# Fitting a nanobody to the phage regulator AlpA

How can one binder suit a surface that mixes oily side chains, exposed backbone and negative charge? This site on AlpA, a phage transcriptional regulator from Chlorobiaceae, offers all three. Covering hydrophobic groups releases ordered water, but covering polar ones costs energy unless they find new partners.

Target sequence: MMNVSRFYRLREIIGDRKQGIPGIVPISRAAWYAGIKEGRYPKPVKLSEKTSAWRASDIEMLVERLSKGLWNEQVEE

Starting nanobody: QVQLVESGGGVVQAGGSLRLSCAASGSIPRGSVMAWYRQAPGNVRRLVAAIILLGGRTNYEDSVRGRFTISRDNAENTVSLQMNSLKPEDTAIYYCNVRTISLDGKGGETSWGQGTQVTVSS

Modelled complex:
């Protein structure tokens, strides 16, 4: 049986304050695409000519990488 | 602004169990980490358990591994800490924490609850 990959659309990733969508990693659209161009964030896949999305596994790996400091952090207060 | 409210603390005999809950009052980005920390008198606040909300990956401090379980209720913006086989050395104020990941140049935000006392008697 083939697995069906889950995808996130842009607003699901970066959020949308006007629509009350908190996102996954809130960031401006411009900064998100700049990061993709610089190789810091995963590239999208095209679901159609006009529709781009990101594999959920790629976004989850990004989140784990960005959260790595929190696993070992001590708080002195 | 996210506000956190802990509940479930109390006094329990060694070997007993408690379940702590932490409820968040606002929307939390799904890439955030929620965690429990604890602070015993005279010590720094230290990580006990953490969960990444997206995907549910967990991490535990060694002395609680196998005894404590952190979990999230996806529908209610709530994180729980099930504490089994409690020992006197688990006595501390337990704090809920959320840390967001923000890439917009403002940095991530950190929020703390007010803490809930857990006391384990012999």
């Amino acid at each position: 049986m083939m697995n069906v990959s889950r995808f996130y659309r842009l607003r699901e990733i970066i959020g949308d304050r006007k629509q009350g969508i908190p996102g996954i990693v809130p960031i401006s659209r411009a900064a998100w695409y700049a990061g993709i161009k610089e190789g810091r964030y995963p590239k999208p896949v095209k679901l159609s000519e006009k529709t781009s999305a990101w594999r959920a596994s790629d976004i989850e790996m990004l989140v784990e990488r960005l959260s790595k400091g929190l696993w070992n952090e001590q708080v002195e207060e | 602004q996210v506000q956190l409210v802990e509940s479930g603390g109390g006094v329990v005999q060694a070997g007993g169990s408690l379940r702590l809950s932490c409820a968040a009052s606002g929307s939390i980005p799904r890439g955030s980490v929620m965690a429990w920390y604890r602070q015993a008198p005279g010590n720094v606040r230290r990580l006990v358990a953490a969960i990444i909300l997206l995907g549910g990956r967990t991490n535990y401090e060694d002395s609680v591994r196998g005894r404590f379980t952190i979990s999230r209720d996806n529908a209610e913006n709530t994180v729980s800490l099930q504490m089994n086989s409690l020992k006197p050395e688990d006595t501390a104020i337990y704090y809920c924490n959320v840390r967001t990941i923000s890439l917009d140049g403002k940095g991530g935000e950190t929020s703390w609850g007010q803490g809930t006392q857990v006391t384990v008697s012999s």

Numbering runs sequentially along each chain, without an antibody scheme. Every structure here is computed, as is every judgment that binding rises, falls or holds; nothing is measured. Each trial makes one or more swaps in the best design so far, called the reference.

## Trial 1: I52L + R99K

In which direction does I52L + R99K move binding? Upward, by prediction.

In CDR2, Leu52 keeps the target's Glu64 and Trp71 as neighbours and trades Ser67 for the more hydrophobic Val63. In CDR3, Lys99 still rests against target Leu70 but lacks arginine's salt bridge to Glu73. The binder's Val33 also reaches Trp71. Better nonpolar contact may outweigh the lost ion pair, though neither swap can be credited alone. Both carry forward into the new reference.

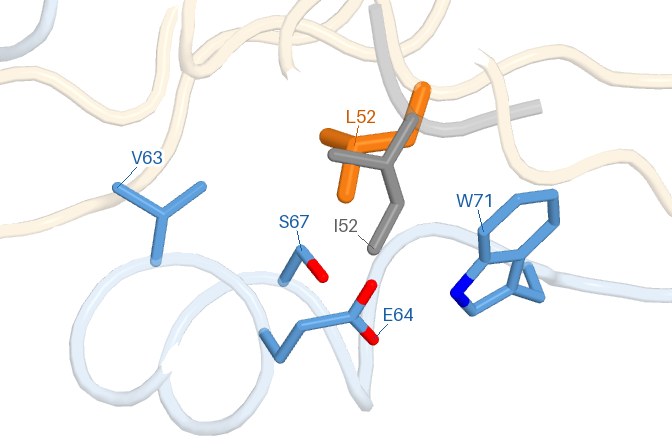
I52L beside target Val63, Glu64, Ser67 and Trp71, with the old side chain gray, the new one orange and target residues blue. Throughout, dashed lines are the polar contacts of just the one model drawn; a bond that most other predictions lack is treated as absent in the text.

## Trial 2: I101Y

Were the binder to carry I101Y, how would it fare? Likely worse than the reference, the model suggests.

Ile101 in CDR3 nestles against target Val25, Leu66 and Ser67. Tyrosine keeps Leu66, reaches Ile27 and hydrogen-bonds to Tyr41, but leaves Val25 and Ser67. The binder's Leu54 also loses target Ile24. The new bond apparently cannot repay the disturbed fit, and isoleucine stays.

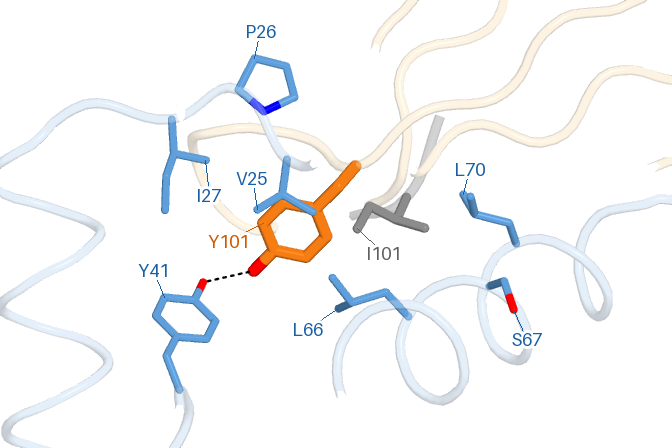
I101Y among target residues including Val25, Ile27, Tyr41, Leu66 and Ser67.

## Trial 3: R57H

What does R57H do to recognition of the target? Predicted recognition suffers.

Arg57 in CDR2 forms a salt bridge with target Glu64. Histidine, shorter and mostly uncharged, only grazes Glu64 and Trp71. Leaving the carboxylate without that partner probably explains the loss, and the swap is dropped.

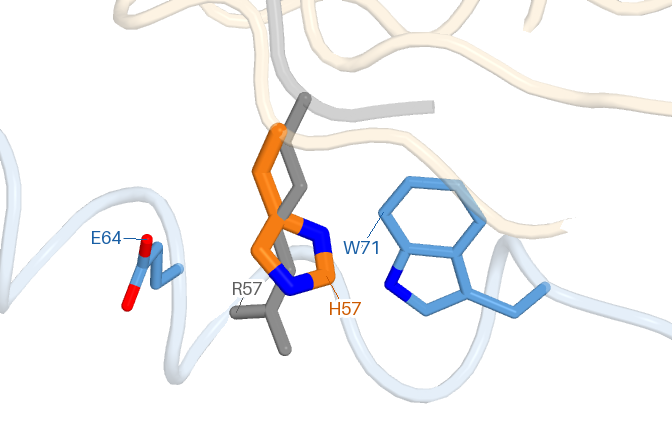
R57H near target Glu64 and Trp71.

## Trial 4: L103Y

Does L103Y do anything to binding at all? Not really, it is predicted to be neutral.

Leu103 in CDR3 covers target Val25, Ile27, Tyr41 and Leu66. Tyrosine gives up the last two but meets Pro26 and hydrogen-bonds to its backbone, while the binder's Ile101 loses Val25. Gains and losses seem to cancel, so the reference keeps leucine.

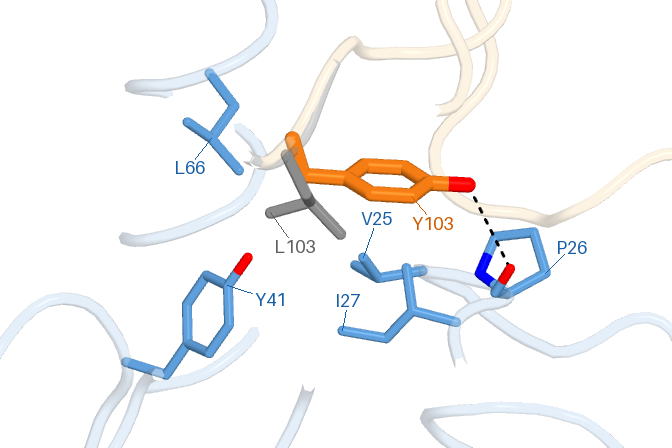
L103Y with target Val25, Pro26, Ile27, Tyr41 and Leu66.

## Trial 5: P29D + L103A

How, does P29D + L103A change binding? It erodes predicted binding.

Pro29 in CDR1 only skims the target loop from Pro22 to Ile24, whereas aspartate hydrogen-bonds to the backbone of Gly23. Ala103 makes a backbone hydrogen bond to target Tyr41 but abandons leucine's hydrophobic contacts. Uncovering that patch could be costly, as could partly burying aspartate's charge. This trial cannot separate the two, and neither swap is kept.

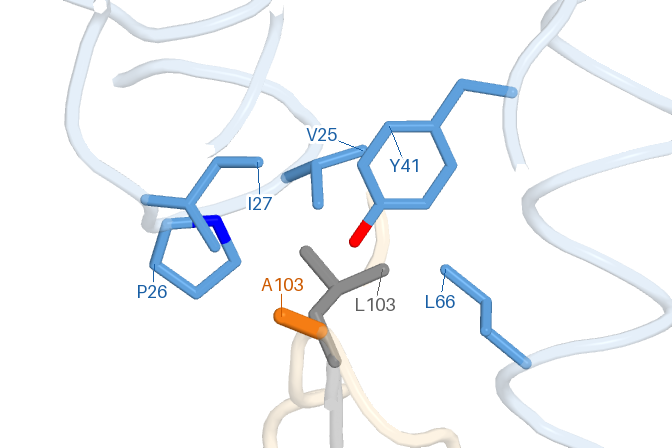
L103A facing target Val25, Pro26, Ile27, Tyr41 and Leu66.

## Trial 6: I101F

Which way does binding go with I101F? Downward, in the calculation.

Phenylalanine touches target Leu66, Ser67 and Leu70 but, like tyrosine, lets go of Val25. In the framework, Val44 gains target Glu77, while Arg45 and Arg46 lose hydrogen bonds to Val75 and Gln74. Since a ring does worse with or without a hydroxyl, shape is the likely problem. Ile101 remains.

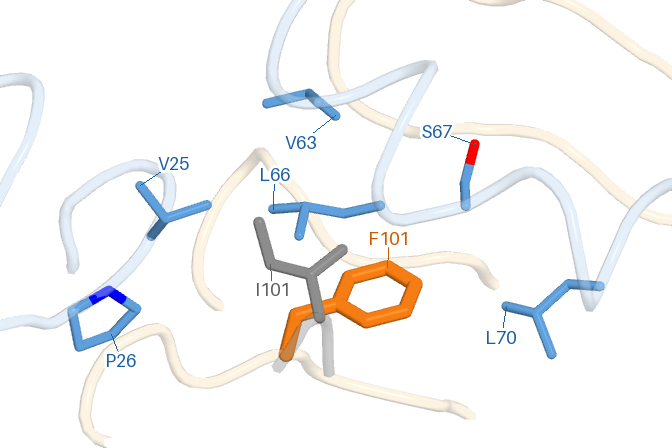
I101F with target residues including Val25, Leu66, Ser67 and Leu70.

## Trial 7: L52W

How would a binder carrying L52W compare with the reference? It is predicted to fare far worse.

Tryptophan leans on target Ser67 and hydrogen-bonds to it, but forfeits leucine's contacts with Val63, Glu64 and Trp71. The binder's Leu54 picks up target Ile59. The indole seems too large for leucine's seat, and the swap is discarded.

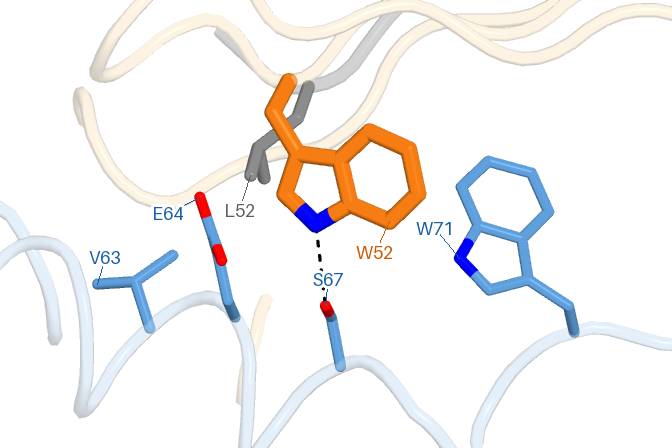
L52W beside target Val63, Glu64, Ser67 and Trp71.

## Trial 8: L52G + K99W

How well is the target recognised after L52G + K99W? Modelled recognition suffers badly.

Gly52, with no side chain, retains only a faint touch on target Trp71. Trp99 spreads from target Leu70 onto Leu66 and Ser67. The binder's Gly105 gains a backbone hydrogen bond to Tyr41, but its Ile101 loses Ser67 and its Leu103 loses Val25 and Ile27. A cavity in CDR2, crowding in CDR3 or both could be responsible. The reference stands.

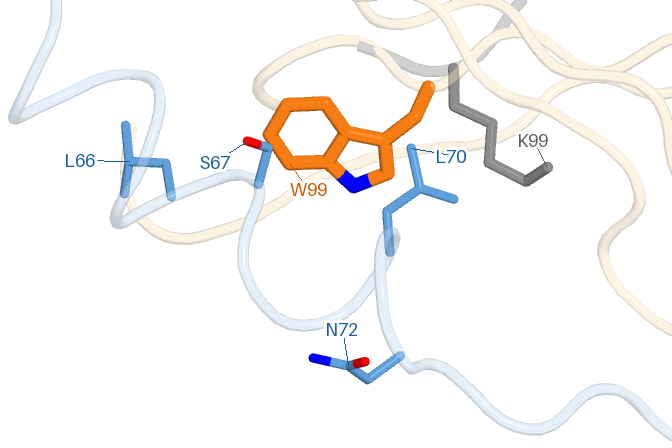
K99W near target Leu66, Ser67, Leu70 and Asn72.

## Trial 9: G55T + R57H

Does G55T + R57H affect binding at all? Yes, it strengthens predicted binding.

Gly55 in CDR2 has no stable target contact. Threonine sits against target Glu60 and Glu64 and hydrogen-bonds to the latter, while His57 again gives up the salt bridge. Because R57H alone does worse on this same reference, the gain points to Thr55, which plausibly fills empty space and gives Glu64 a replacement partner. Both swaps join the reference.

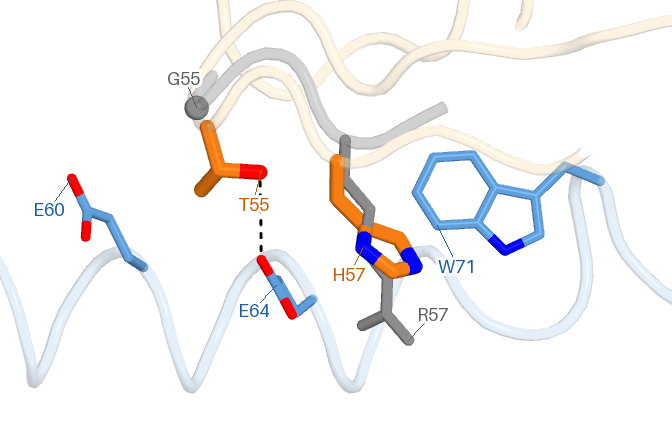
G55T + R57H with target Glu60, Glu64 and Trp71.

## Trial 10: T55R

Briefly, how does T55R alter binding? It is expected to erode it.

Arginine keeps contact with target Glu60 but forms no salt bridge, and threonine's hold on Glu64 disappears. The binder's Leu52 also loses Glu64, and its Asp104 loses a salt bridge to target Arg40. New contacts, from binder Pro29 to Pro26 and from the Leu103 backbone to Tyr41, evidently fall short. Opposite charge seems of little use without suitable geometry, so Thr55 stays.

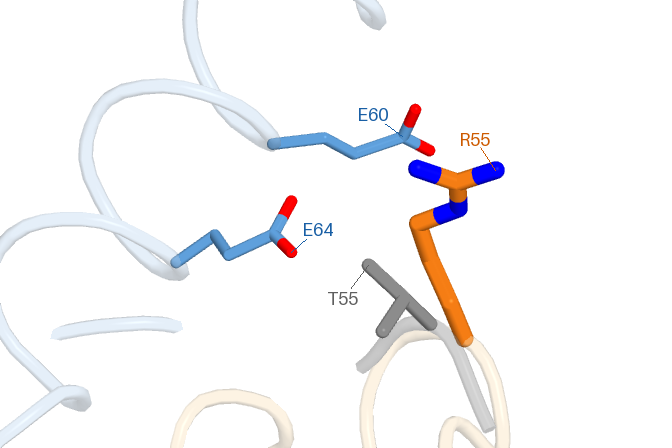
T55R beside target Glu60 and Glu64.

## Trial 11: I28T

In which direction does I28T shift binding? The prediction shows no directional change.

Either side chain at this CDR1 position merely brushes target Pro22, so there is probably little to gain or lose. Elsewhere, the binder's Lys99 gains a salt bridge to Glu73 and its Thr55 loses some contact with Glu64. The reference is unchanged.

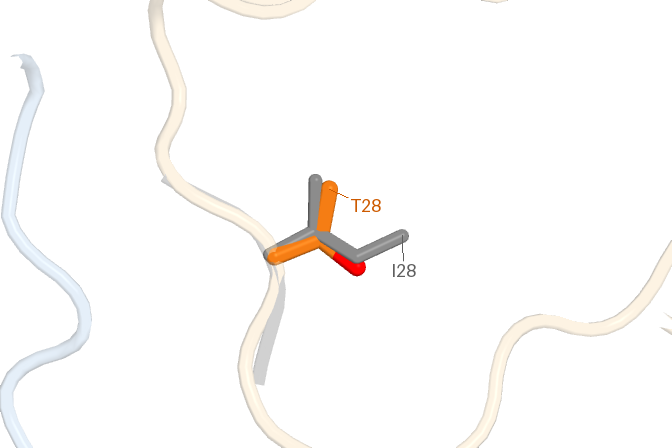
I28T, with no target residue close enough to be drawn.

## Trial 12: P29I

With P29I, how would the binder fare? Likely better than the reference, as modelled.

Where proline hardly engages the target, isoleucine lies along Gly23, Ile24, Val25 and Pro26. In CDR3, the binder's Asp104 and Lys106 also gain contact with target Ile27 and Pro26, respectively. A branched hydrocarbon side chain appears well suited to covering this nonpolar loop. Ile29 enters the reference.

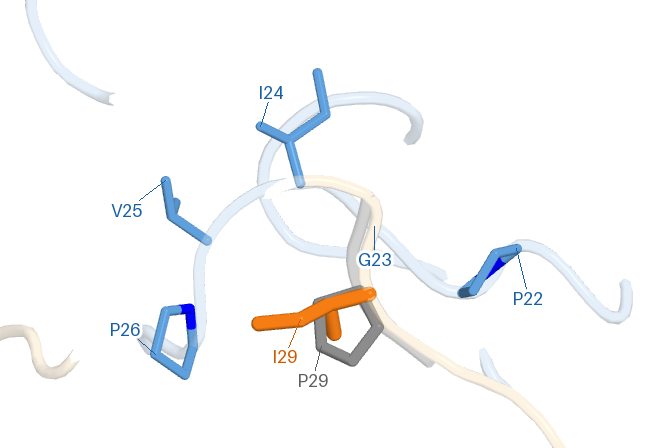
P29I along target Pro22, Gly23, Ile24, Val25 and Pro26.

## Trial 13: N59L

What effect does N59L have on recognition? In the model it looks essentially the same.

Asparagine and leucine at this CDR2 position both rest against target Trp71. Extra hydrophobicity brings no new partner, which may be why it earns nothing. Asn59 is retained.

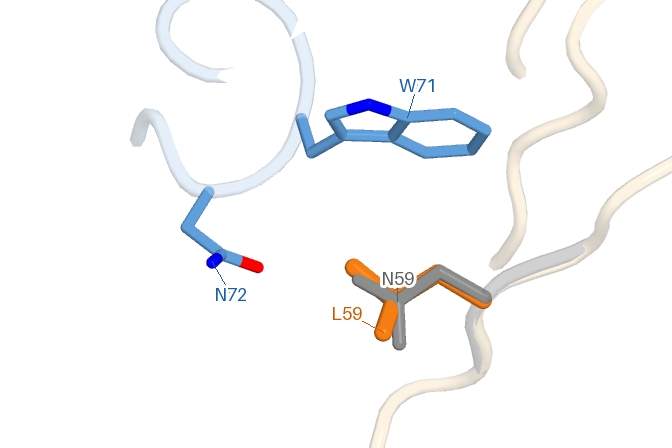
N59L near target Trp71 and Asn72.

## Trial 14: A50V + D104V

Does A50V + D104V do anything to binding? Yes, it is predicted to weaken it.

Val50 in CDR2 touches target Trp71, as alanine does, but the whole binder shifts. Residue 104 moves from target Ile27 to Gly69 and Leu70, and the binder's Ile29 slides off Gly23, Ile24 and Val25 toward Pro22. Framework Gln39 and Leu47 gain target Glu77 and Leu70. The weakened grip on the loop probably matters, but which swap triggers the shift is unresolved. Neither is kept.

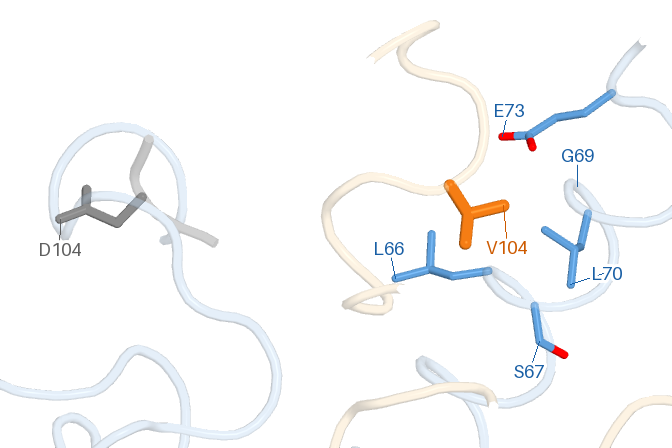
D104V, with the old binder laid onto the new pose, near target Leu66, Ser67, Gly69, Leu70 and Glu73.

## Trial 15: H57R + K99R

How, in short, does H57R + K99R change binding? It leaves predicted binding about as it is.

In the current reference, His57 hydrogen-bonds to target Glu64. Arginine substitutes a salt bridge and adds contact with Trp71, while residue 99 lies against target Leu70 either way. With Thr55 present and Glu64 already partnered, the charge may add little, although the two swaps could also offset each other. The reference holds.

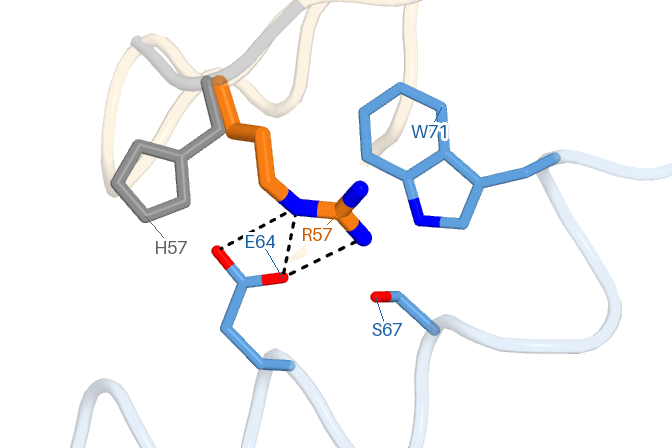
H57R with target Glu64, Ser67 and Trp71.

## Trial 16: T55V + I101Y

Which way does T55V + I101Y move binding? Downward, by computation.

Val55, threonine's shape without the hydroxyl, keeps target Glu60 but loses Glu64. Tyr101 holds target Leu66 and Ser67 and gains Leu70, yet leaves Val25, Pro26 and Val63. The binder's Val44 and Thr100 gain Glu76 and Pro26, while its Ile29 and Asp104 lose Gly23 and Ile27. The result fits the earlier rings at 101, so valine's share is unknown. Both swaps are dropped.

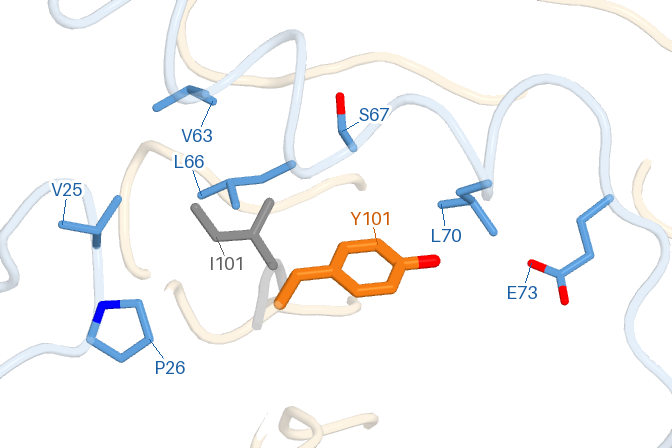
I101Y among target residues including Val25, Pro26, Val63, Leu66, Ser67 and Leu70.

## What this target wants

The best design, from trial 12, carries P29I + I52L + G55T + R57H + R99K. It is predicted to bind far better than the starting nanobody, with a confidently modelled interface.

Final sequence: QVQLVESGGGVVQAGGSLRLSCAASGSIIRGSVMAWYRQAPGNVRRLVAAILLLTGHTNYEDSVRGRFTISRDNAENTVSLQMNSLKPEDTAIYYCNVKTISLDGKGGETSWGQGTQVTVSS

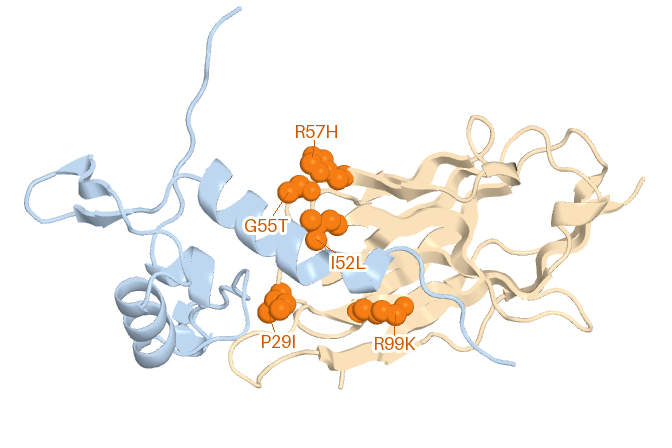
The final complex, with the target pale blue, the binder pale orange and side chains that differ from the start as orange spheres.

The predictions favor branched aliphatic side chains at the heart of the interface. The binder's Ile29 covers the target loop from Gly23 to Pro26, Leu52 sits against Val63 and Trp71, and Ile101 and Leu103 span Val25 and Leu66. Position 103 also tolerates tyrosine.

Beside the target's Glu60 and Glu64, they favor a compact polar residue, Thr55, with a hydrogen-bond donor at binder position 57. Backbone hydrogen bonds from the binder's Arg30, Gly31 and Arg45 persist from start to finish. Positions 28 and 59 accept the swaps tried, and arginines at 57 and 99 together do about as well as histidine and lysine.

The predictions argue against aromatic rings at 101, tryptophan at 52 and arginine at 55. Paired swaps also counsel caution about shrinking 52 or 103, or dislodging Ile29 from the target loop. Here a new hydrogen bond seldom appears worth the loss of a close hydrophobic fit.